# Substitutions in a minibinder against a bacterial acyl-CoA transferase

The target, a bacterial acyl-CoA transferase: MWLPIRKHPQPVVVARHSRFNQILLGILLSFSSWLWAETNPHHIALIYAHTPEELSRILDQAEAWADARQSYPEQAIALVLHGNEANAFVKHNYQMYRALVDKAAKLDAFNVVDIKICETWMGINRIRRDQLPAFVDTVPFGPAEEERLIESGYQQF

The starting 64-residue minibinder: QLYDKKFERLARRLLRRKGIDEKDIDLLIKVIRKYMFQAGGRVPLKEIVKEVVKNFKKAKREKQ

Structure prediction before any mutation:
Amino acid sequence: MWLPIRKHPQPVVVARHSRFNQILLGILLSFSSWLWAETNPHHIALIYAHTPEELSRILDQAEAWADARQSYPEQAIALVLHGNEANAFVKHNYQMYRALVDKAAKLDAFNVVDIKICETWMGINRIRRDQLPAFVDTVPFGPAEEERLIESGYQQF
Amino acid sequence: QLYDKKFERLARRLLRRKGIDEKDIDLLIKVIRKYMFQAGGRVPLKEIVKEVVKNFKKAKREKQ
């Protein structure tokens, strides 16, 4: 004589409590991560017209932003130059762009901006690294660097 | 316009011959068009394509 009683016991109640607690914990951890990201953003300033005038306006805005704070930020504003605005940093052009370059140098020294120049733009324009100030960095492909920073959580300045 | 279509067709052909994946071609065409405009026609298309492809590939290697 056999009796199949396996259909009477239902483990559903136990599984329901375990799944509910795991979902609730996962939601809380997600909210904590979201809140932390919003309180300590990295910023990127995007350039659209690629002119020295647009670059000058961005630097003025970065300066005003830094001046409104009681301390300089721990995280500089990223600025990727991948158009003709980069001509402002070519050493031979310094006389024409002195005010812009001096402001950029100051803002870099105080960790307000982090300036990167596109090596693709340099190659097309026959600009060598030694023709640029020491305070700028270079990256191979400006659009990819902008994408990388945005995907890593940089927010538009 | 007719000039834009001939330019785009040639630039796409050059990119494919240099081994650029189809998913990246539209991005690189936009970049090449920008540099063609900024150079005012003073830099040949083939030279711009060469520099763009070189540095795009360099950026991909450094990302990985």
């Amino acid at each position: 004589m056999w009796l199949p009683i396996r259909k009477h016991p239902q483990p559903v109640v136990v599984a329901r409590h375990s799944r509910f607690n795991q979902i609730l914990l996962g939601i809380l951890l997600s909210f904590s991560s979201w809140l932390w990201a919003e309180t300590n953003p990295h910023h990127i300033a995007l350039i659209y017209a690629h002119t020295p005038e647009e670059l000058s306006r961005i630097l003025d805005q970065a300066e005003a932003w830094a001046d409104a704070r009681q301390s300089y930020p721990e995280q500089a504003i990223a600025l990727v130059l991948h158009g003709n605005e980069a001509n402002a940093f070519v050493k031979h052009n310094y006389q024409m762009y002195r005010a812009l370059v001096d402001k950029a140098a100051k803002l870099d020294a105080f960790n307000v901006v982090d300036i990167k120049i596109c090596e693709t733009w340099m190659g097309i324009n026959r600009i060598r690294r030694d023709q640029l100030p020491a305070f700028v960095d270079t990256v191979p492909f400006g659009p990819a660097e902008e994408e990388r920073l945005i995907e890593s959580g940089y927010q538009q300045f | 316009q007719l000039y834009d279509k001939k330019f785009e067709r040639l630039a796409r052909r050059l990119l494919r011959r240099k081994g650029i994946d189809e998913k990246d071609i539209d991005l690189l065409i936009k970049v090449i068009r920008k540099y063609m405009f900024q150079a005012g026609g003073r830099v040949p298309l083939k030279e711009i394509v060469k520099e763009v492809v070189k540095n795009f590939k360099k950026a991909k290697r450094e990302k990985q």

The target site combined loop residues H50, H82, G83, P140 and F141 with helical ones, including N84, E85, E119, T120, W121, G123 and I124. The binder met it with its second and third helices. Binder L28, V31 and F56 gathered around target F141, while binder Y35, I48 and E51 lay against target I124. Binder K58 and K63 formed salt bridges with target E119 and E151.

All structures and binding changes here were computed, not measured in the lab. Each mutant was built on the best design so far, the incumbent, and compared with it.

## F56Y

With F56Y, in the binder's third helix, predicted affinity fell. Both rings rested against target F141, so the contacts do not explain the loss. The added hydroxyl may have been awkward to accommodate in a greasy spot. F56 stayed.

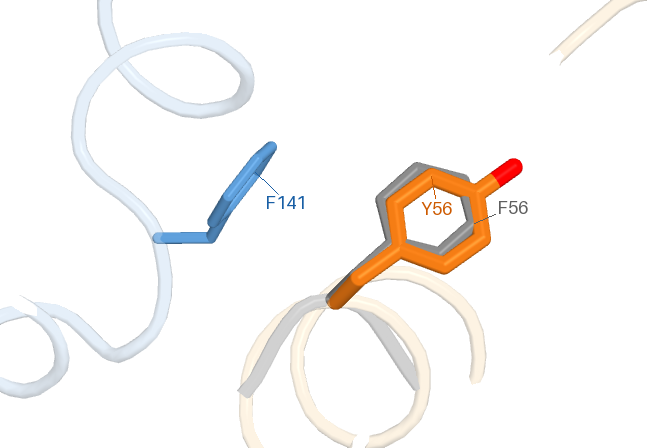
F56Y beside target F141, with the old side chain in gray, the new one in orange and target residues in blue. These views use one predicted model apiece and draw its polar contacts as dashes; the discussion ignores those that don't recur across predictions.

## Q38E

Q38E, in the second helix, improved the modelled interface. The glutamine had lain against target G83 and N84, hydrogen bonding to N84 through its own backbone. Glutamate touched the same pair but bonded to the target's backbone at N84.

A carboxylate is a good acceptor for a backbone NH, which may have outweighed the nearby negative charge of target E85 and a lost contact between binder N55 and target E119. This mutant became the incumbent.

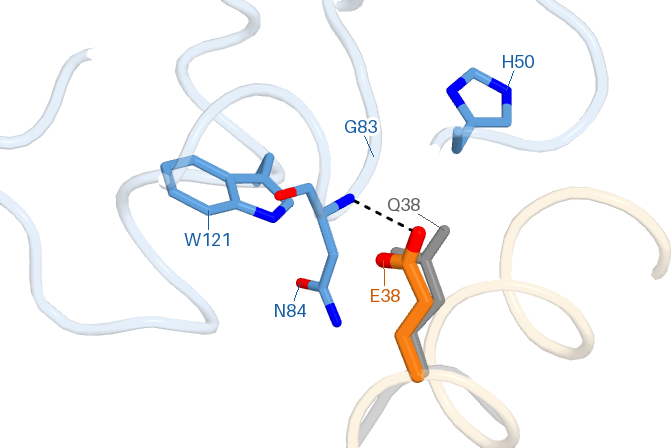
Q38E with target H50, G83, N84 and W121.

## N55P and F56W

Pairing N55P with F56W made the binder far less likely to bind, by the model. In the third helix, N55 had touched target T120 and P140, and F56 had touched F141. The mutant could not be placed reliably on the target. Proline disrupts helices and tryptophan needs extra room, so either could have been responsible. Both were dropped.

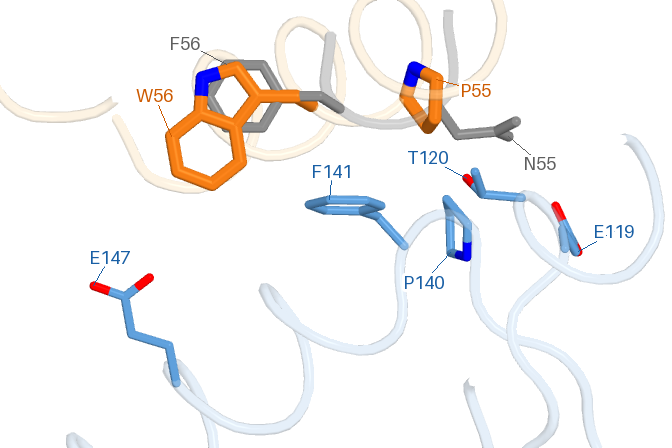
N55P and F56W with target E119, T120, P140, F141 and E147.

## A59L

Predicted affinity fell sharply with A59L. This third-helix alanine had only grazed target P140, F141 and A144, whereas leucine pressed against F141. Elsewhere, binder N55 regained target E119, but binder K34 lost a hydrogen bond to target H82 and binder Y35 lost target T120. The larger side chain may have nudged the binder out of position, and alanine was retained.

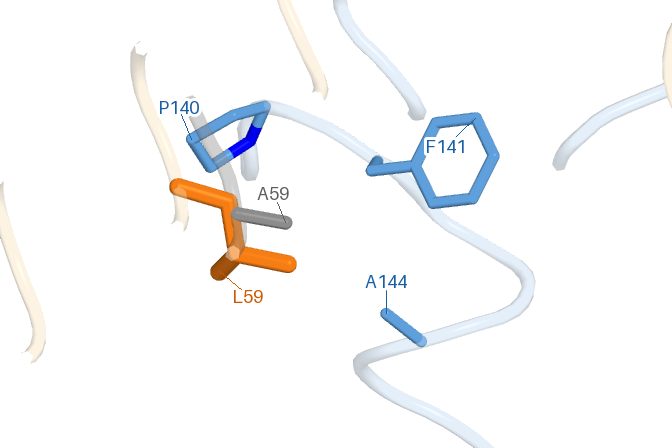
A59L with target P140, F141 and A144.

## V52M and N55R

When V52M and N55R were combined, the modelled interface deteriorated severely. Both original third-helix residues had touched target T120, with N55 also reaching P140, but the mutant had no dependable placement. Two long side chains may have crowded this surface, though their effects cannot be separated. Neither was kept.

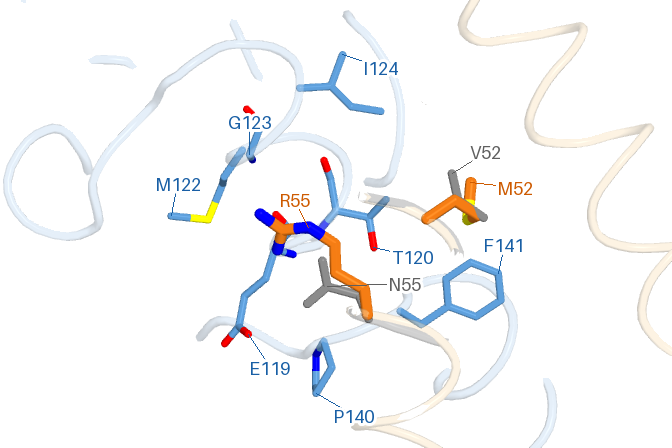
V52M and N55R, laid onto the earlier design's pose, with target E119, T120, I124, P140 and F141.

## N55Y

N55Y alone caused a large drop in predicted affinity. Where asparagine had touched target T120 and P140, tyrosine reached C118, T120, F141, P143 and H82, hydrogen bonding to the backbone of H82. Meanwhile binder Y35 and E51 both lost target T120. The ring seems to have found room by shifting the binder, so its extra contacts brought no net benefit. It was discarded.

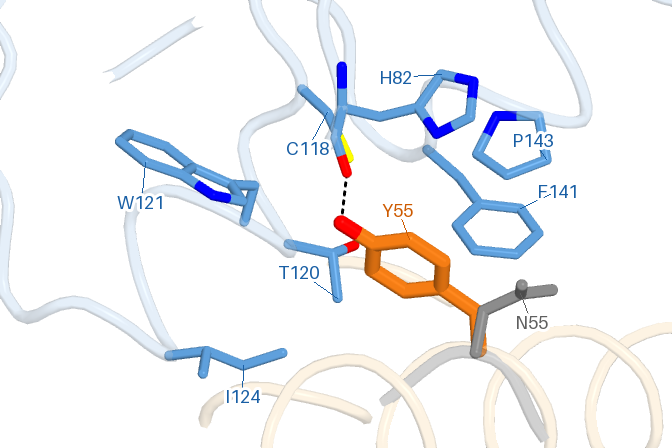
N55Y, with the old binder laid onto the new pose, among target H82, C118, T120, F141 and P143.

## K34M and N55G

Together, K34M and N55G made the design more likely to bind, by the model. In the second helix, methionine kept the lysine's contact with target H50 but gave up its hydrogen bonds to H82. Glycine merely brushed target T120, P140 and F141, and binder Y35 and E51 lost T120.

The lost contacts do not account for a gain. Removing a charge at 34 or relieving crowding at 55 might, but neither substitution was isolated. Both were carried forward in the new incumbent.

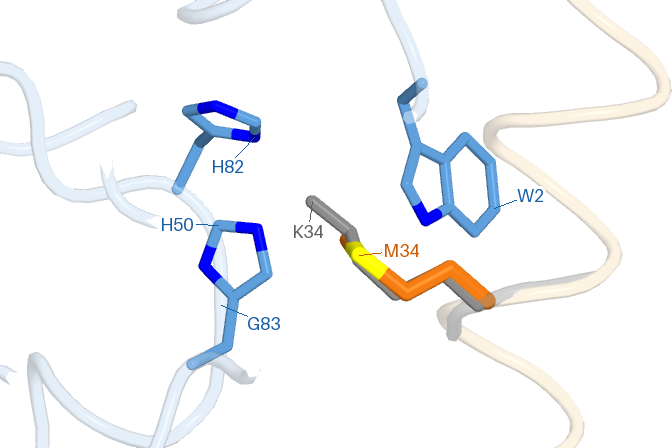
K34M with target W2, H50, H82 and G83.

## A39T

A39T left predicted affinity about level. The second-helix alanine had no consistent target contact, and threonine only skimmed target I124. Binder E38 gained a hydrogen bond from its backbone to target N84, while binder V43, in a loop, lost the contact it had with I124 in the incumbent. Position 39 appeared peripheral, and alanine stayed.

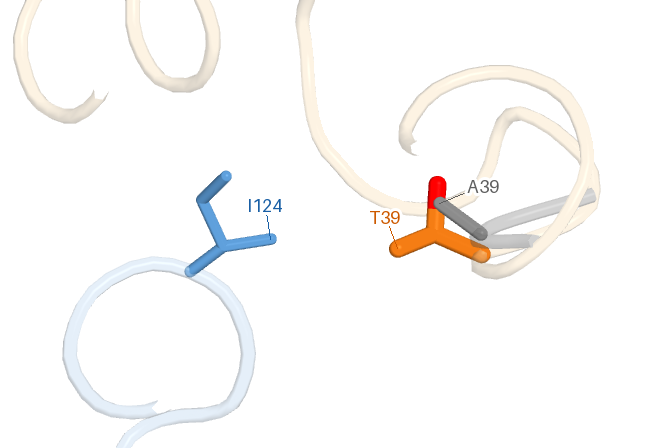
A39T beside target I124.

## M34Q and E51F

The modelled interface held steady with M34Q and E51F. Glutamine still touched target H50 and added a hydrogen bond to the backbone of H82. In the third helix, phenylalanine covered target G123 and I124, just as glutamate had. Both positions may accept varied chemistry, although opposing effects could have cancelled. The incumbent stood.

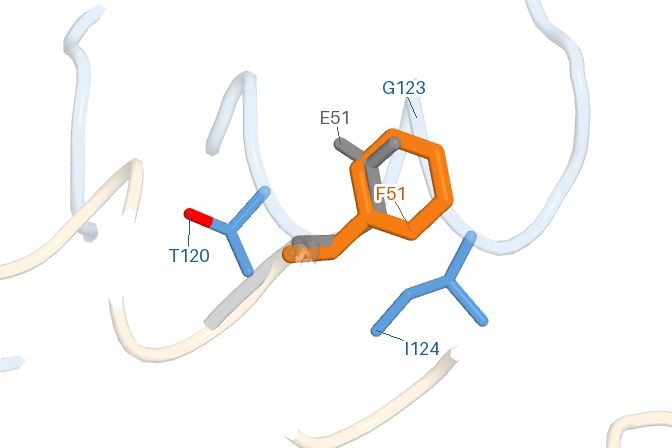
E51F with target T120, G123 and I124.

## R17E

Reversing a first-helix charge with R17E made little difference to predicted affinity. Neither side chain made regular contact with the target, which probably explains the tolerance. Binder V43 again lost target I124, suggesting that this contact was marginal. The substitution was not adopted.

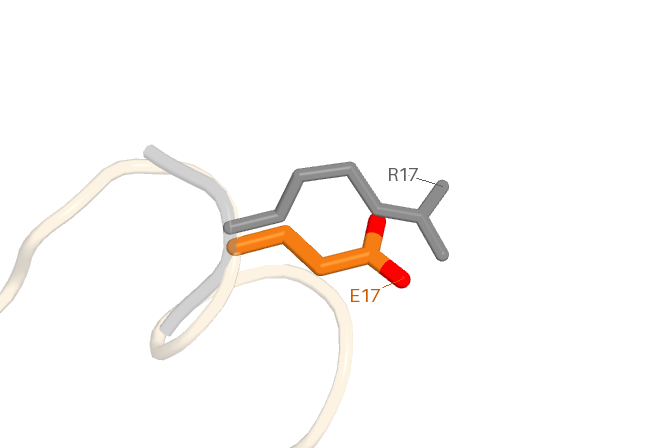
R17E, with no target residue close enough to be drawn.

## I32P and M34Y

The combination of I32P and M34Y lowered predicted affinity. Position 32 had no lasting target contact before or after, but proline could have distorted the second helix. Tyrosine kept the methionine's contact with target H50, reached G83 and hydrogen bonded to the backbone of N84.

Binder E38 stopped lying against target G83 and N84 and bonded to W121 instead. Either helix strain or this displacement could explain the decline, and both substitutions were dropped.

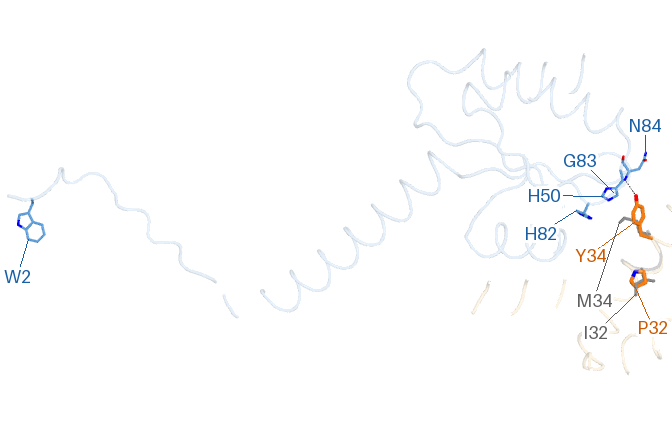
M34Y and I32P with target W2, H50, H82, G83 and N84.

## I48T

The modelled interface deteriorated with I48T. Isoleucine, in the third helix, had sat against target I124, which the shorter, more polar threonine hardly reached. Binder V43 lost I124 as well. The likely cost was poorer hydrophobic cover of that target side chain, and I48 remained.

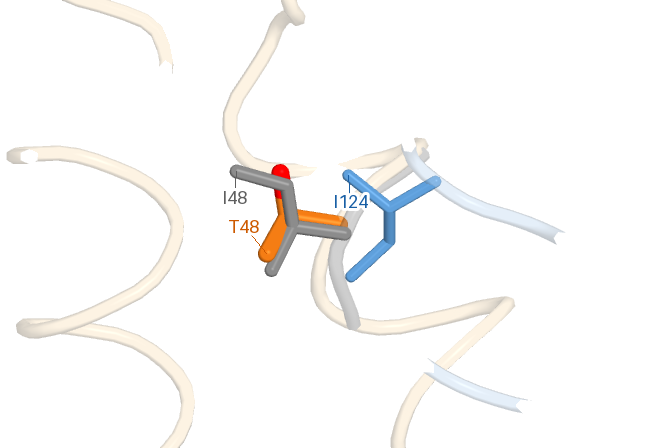
I48T beside target I124.

## V31E and E62R

With V31E and E62R, the design was about as likely to bind as before, by the model. Glutamate at 31 retained the valine's contact with target F141, added H82 and P143, and hydrogen bonded to H82. Position 62, in the third helix, touched target P140 with either charge.

Binder L27, M34 and Y35 also picked up target P143, G83 and T120, respectively. The cost of partly burying a carboxylate may have offset these gains. Neither substitution was retained.

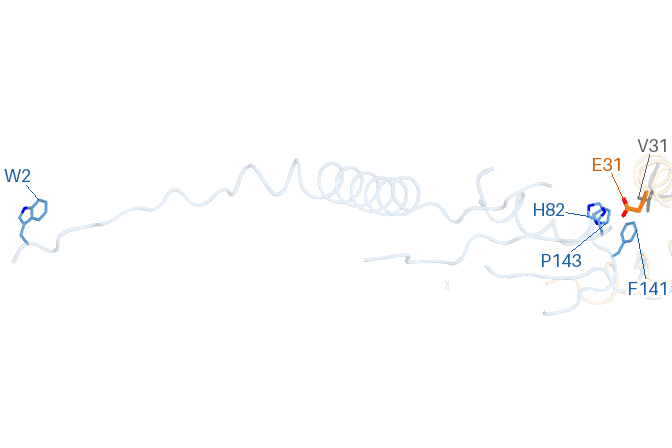
V31E with target W2, H82, F141 and P143.

## K30Q

Predicted affinity was essentially unchanged by K30Q. Although it neighbored interface residues in the second helix, position 30 made no persistent target contact as lysine or glutamine. Its charge seemed to matter little, and the incumbent stayed.

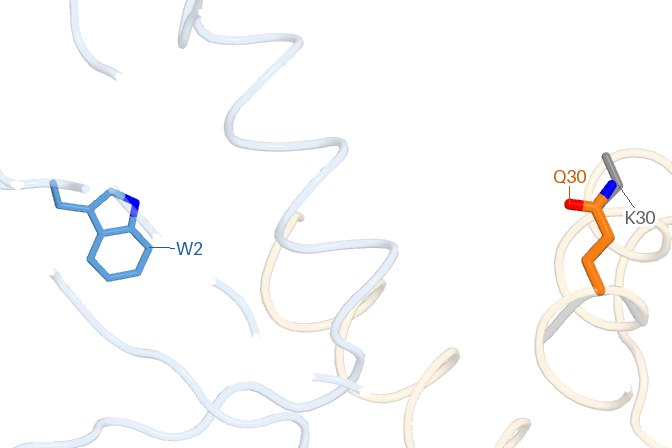
K30Q near target W2.

## E38K

E38K made the modelled interface deteriorate steeply. Glutamate had nestled against target G83 and N84 and bonded to the N84 backbone, while lysine only grazed A49, H50 and N84. Binder V43 and I48 both lost target I124.

A positive charge might look attractive near target E85, but lysine cannot accept a hydrogen bond from a backbone NH. That local fit apparently mattered more, and E38 was kept.

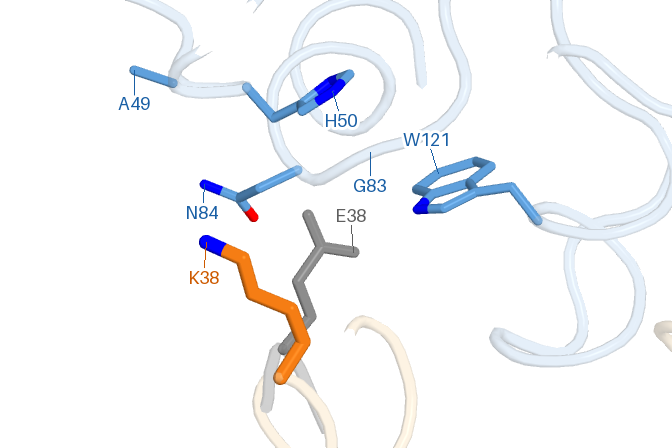
E38K with target A49, H50, G83, N84 and W121.

## V31E and K58E

Combining V31E with K58E produced no clear change in predicted affinity. Glutamate at 31 again kept target F141, reached P143 and hydrogen bonded to H82, while binder M34 and Y35 gained target G83 and T120. Glutamate at 58 still touched target P140 but lost the lysine's salt bridge to E119.

That bridge was dispensable in this pairing, perhaps because it was exposed to water or because the new contacts compensated. The incumbent was unchanged.

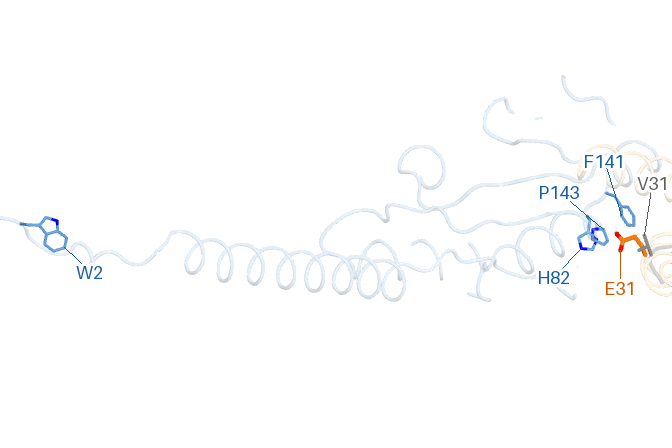
V31E with target W2, H82, F141 and P143.

## M34Y and G55Y

The double mutant carrying M34Y and G55Y was less likely to bind, by the model. Y34 again added target G83 and the N84 backbone to the H50 contact. Y55 lay against target E119, T120 and P140, where glycine had made only glancing contacts. Binder E38 left target G83 and N84 for hydrogen bonds to W121 and N125.

E38 moved in both mutants containing Y34, suggesting competition for one spot. However, tyrosine at 55 had already fared badly alone, so either ring could be to blame. Both were rejected.

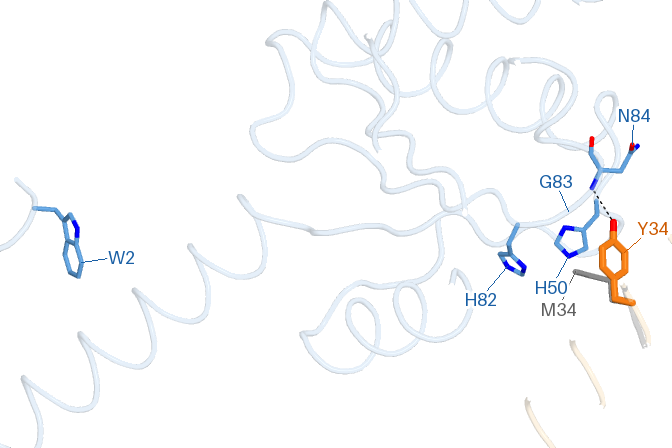
M34Y with target W2, H50, H82, G83 and N84.

## E38R

With E38R, predicted affinity fell a long way. Arginine rested on target H50, abandoning the glutamate's contacts with G83 and N84 and its hydrogen bond to the N84 backbone. Binder V43 also lost target I124. Like lysine, arginine is a long, positive hydrogen bond donor, apparently a poor match for this spot. Glutamate stayed.

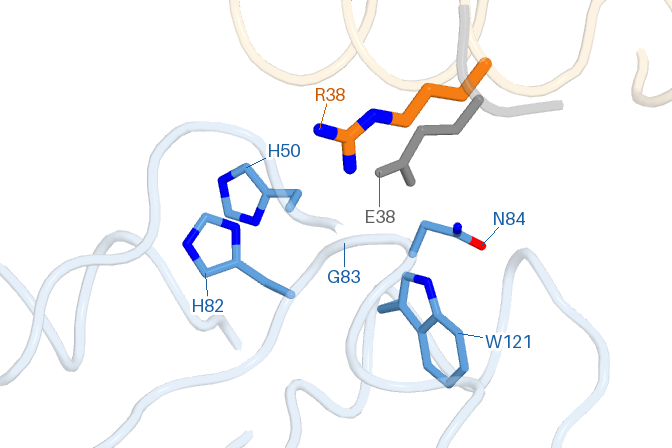
E38R with target H50, H82, G83, N84 and W121.

## The final design and what the target wants

The best design overall carried K34M, Q38E and N55G: QLYDKKFERLARRLLRRKGIDEKDIDLLIKVIRMYMFEAGGRVPLKEIVKEVVKGFKKAKREKQ

Its interface was confidently modelled, and it was far more likely to bind than the starting design, by the model.

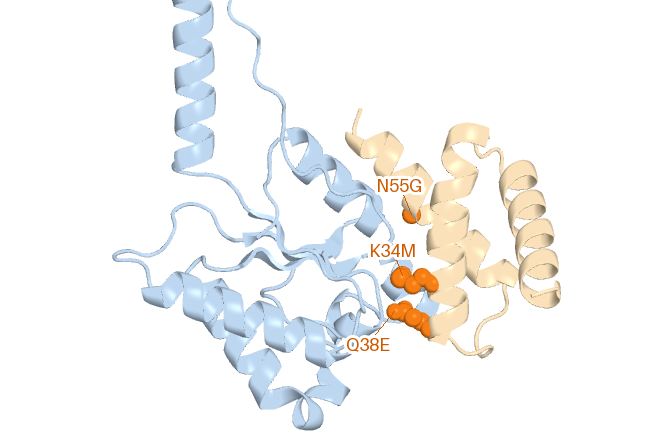
The final complex, with the target in pale blue, the binder in pale orange and side chains that differ from the start as orange spheres.

The predictions favor glutamate at binder position 38, probably as an acceptor for the target's N84 backbone, despite nearby E85. They also favor hydrophobic cover in two places: binder I48 on target I124, and binder F56, alongside L28, V31 and V52, on target F141. Binder Y35 links target H82, W121 and I124, though it was never varied.

Small residues appear to suit binder positions 55 and 59, and a flexible, neutral one appears to suit 34, with the caveat that M34 and G55 arrived together. Binder positions 17, 30 and 39 tolerated single substitutions, while 31, 51, 58 and 62 did so in pairs.

The predictions argue against positive charge at binder position 38, threonine at 48, tyrosine at 56 and bulk at 55 or 59. Tyrosine at 34 and prolines within the binding helices are also suspect, although they were only tested alongside other substitutions.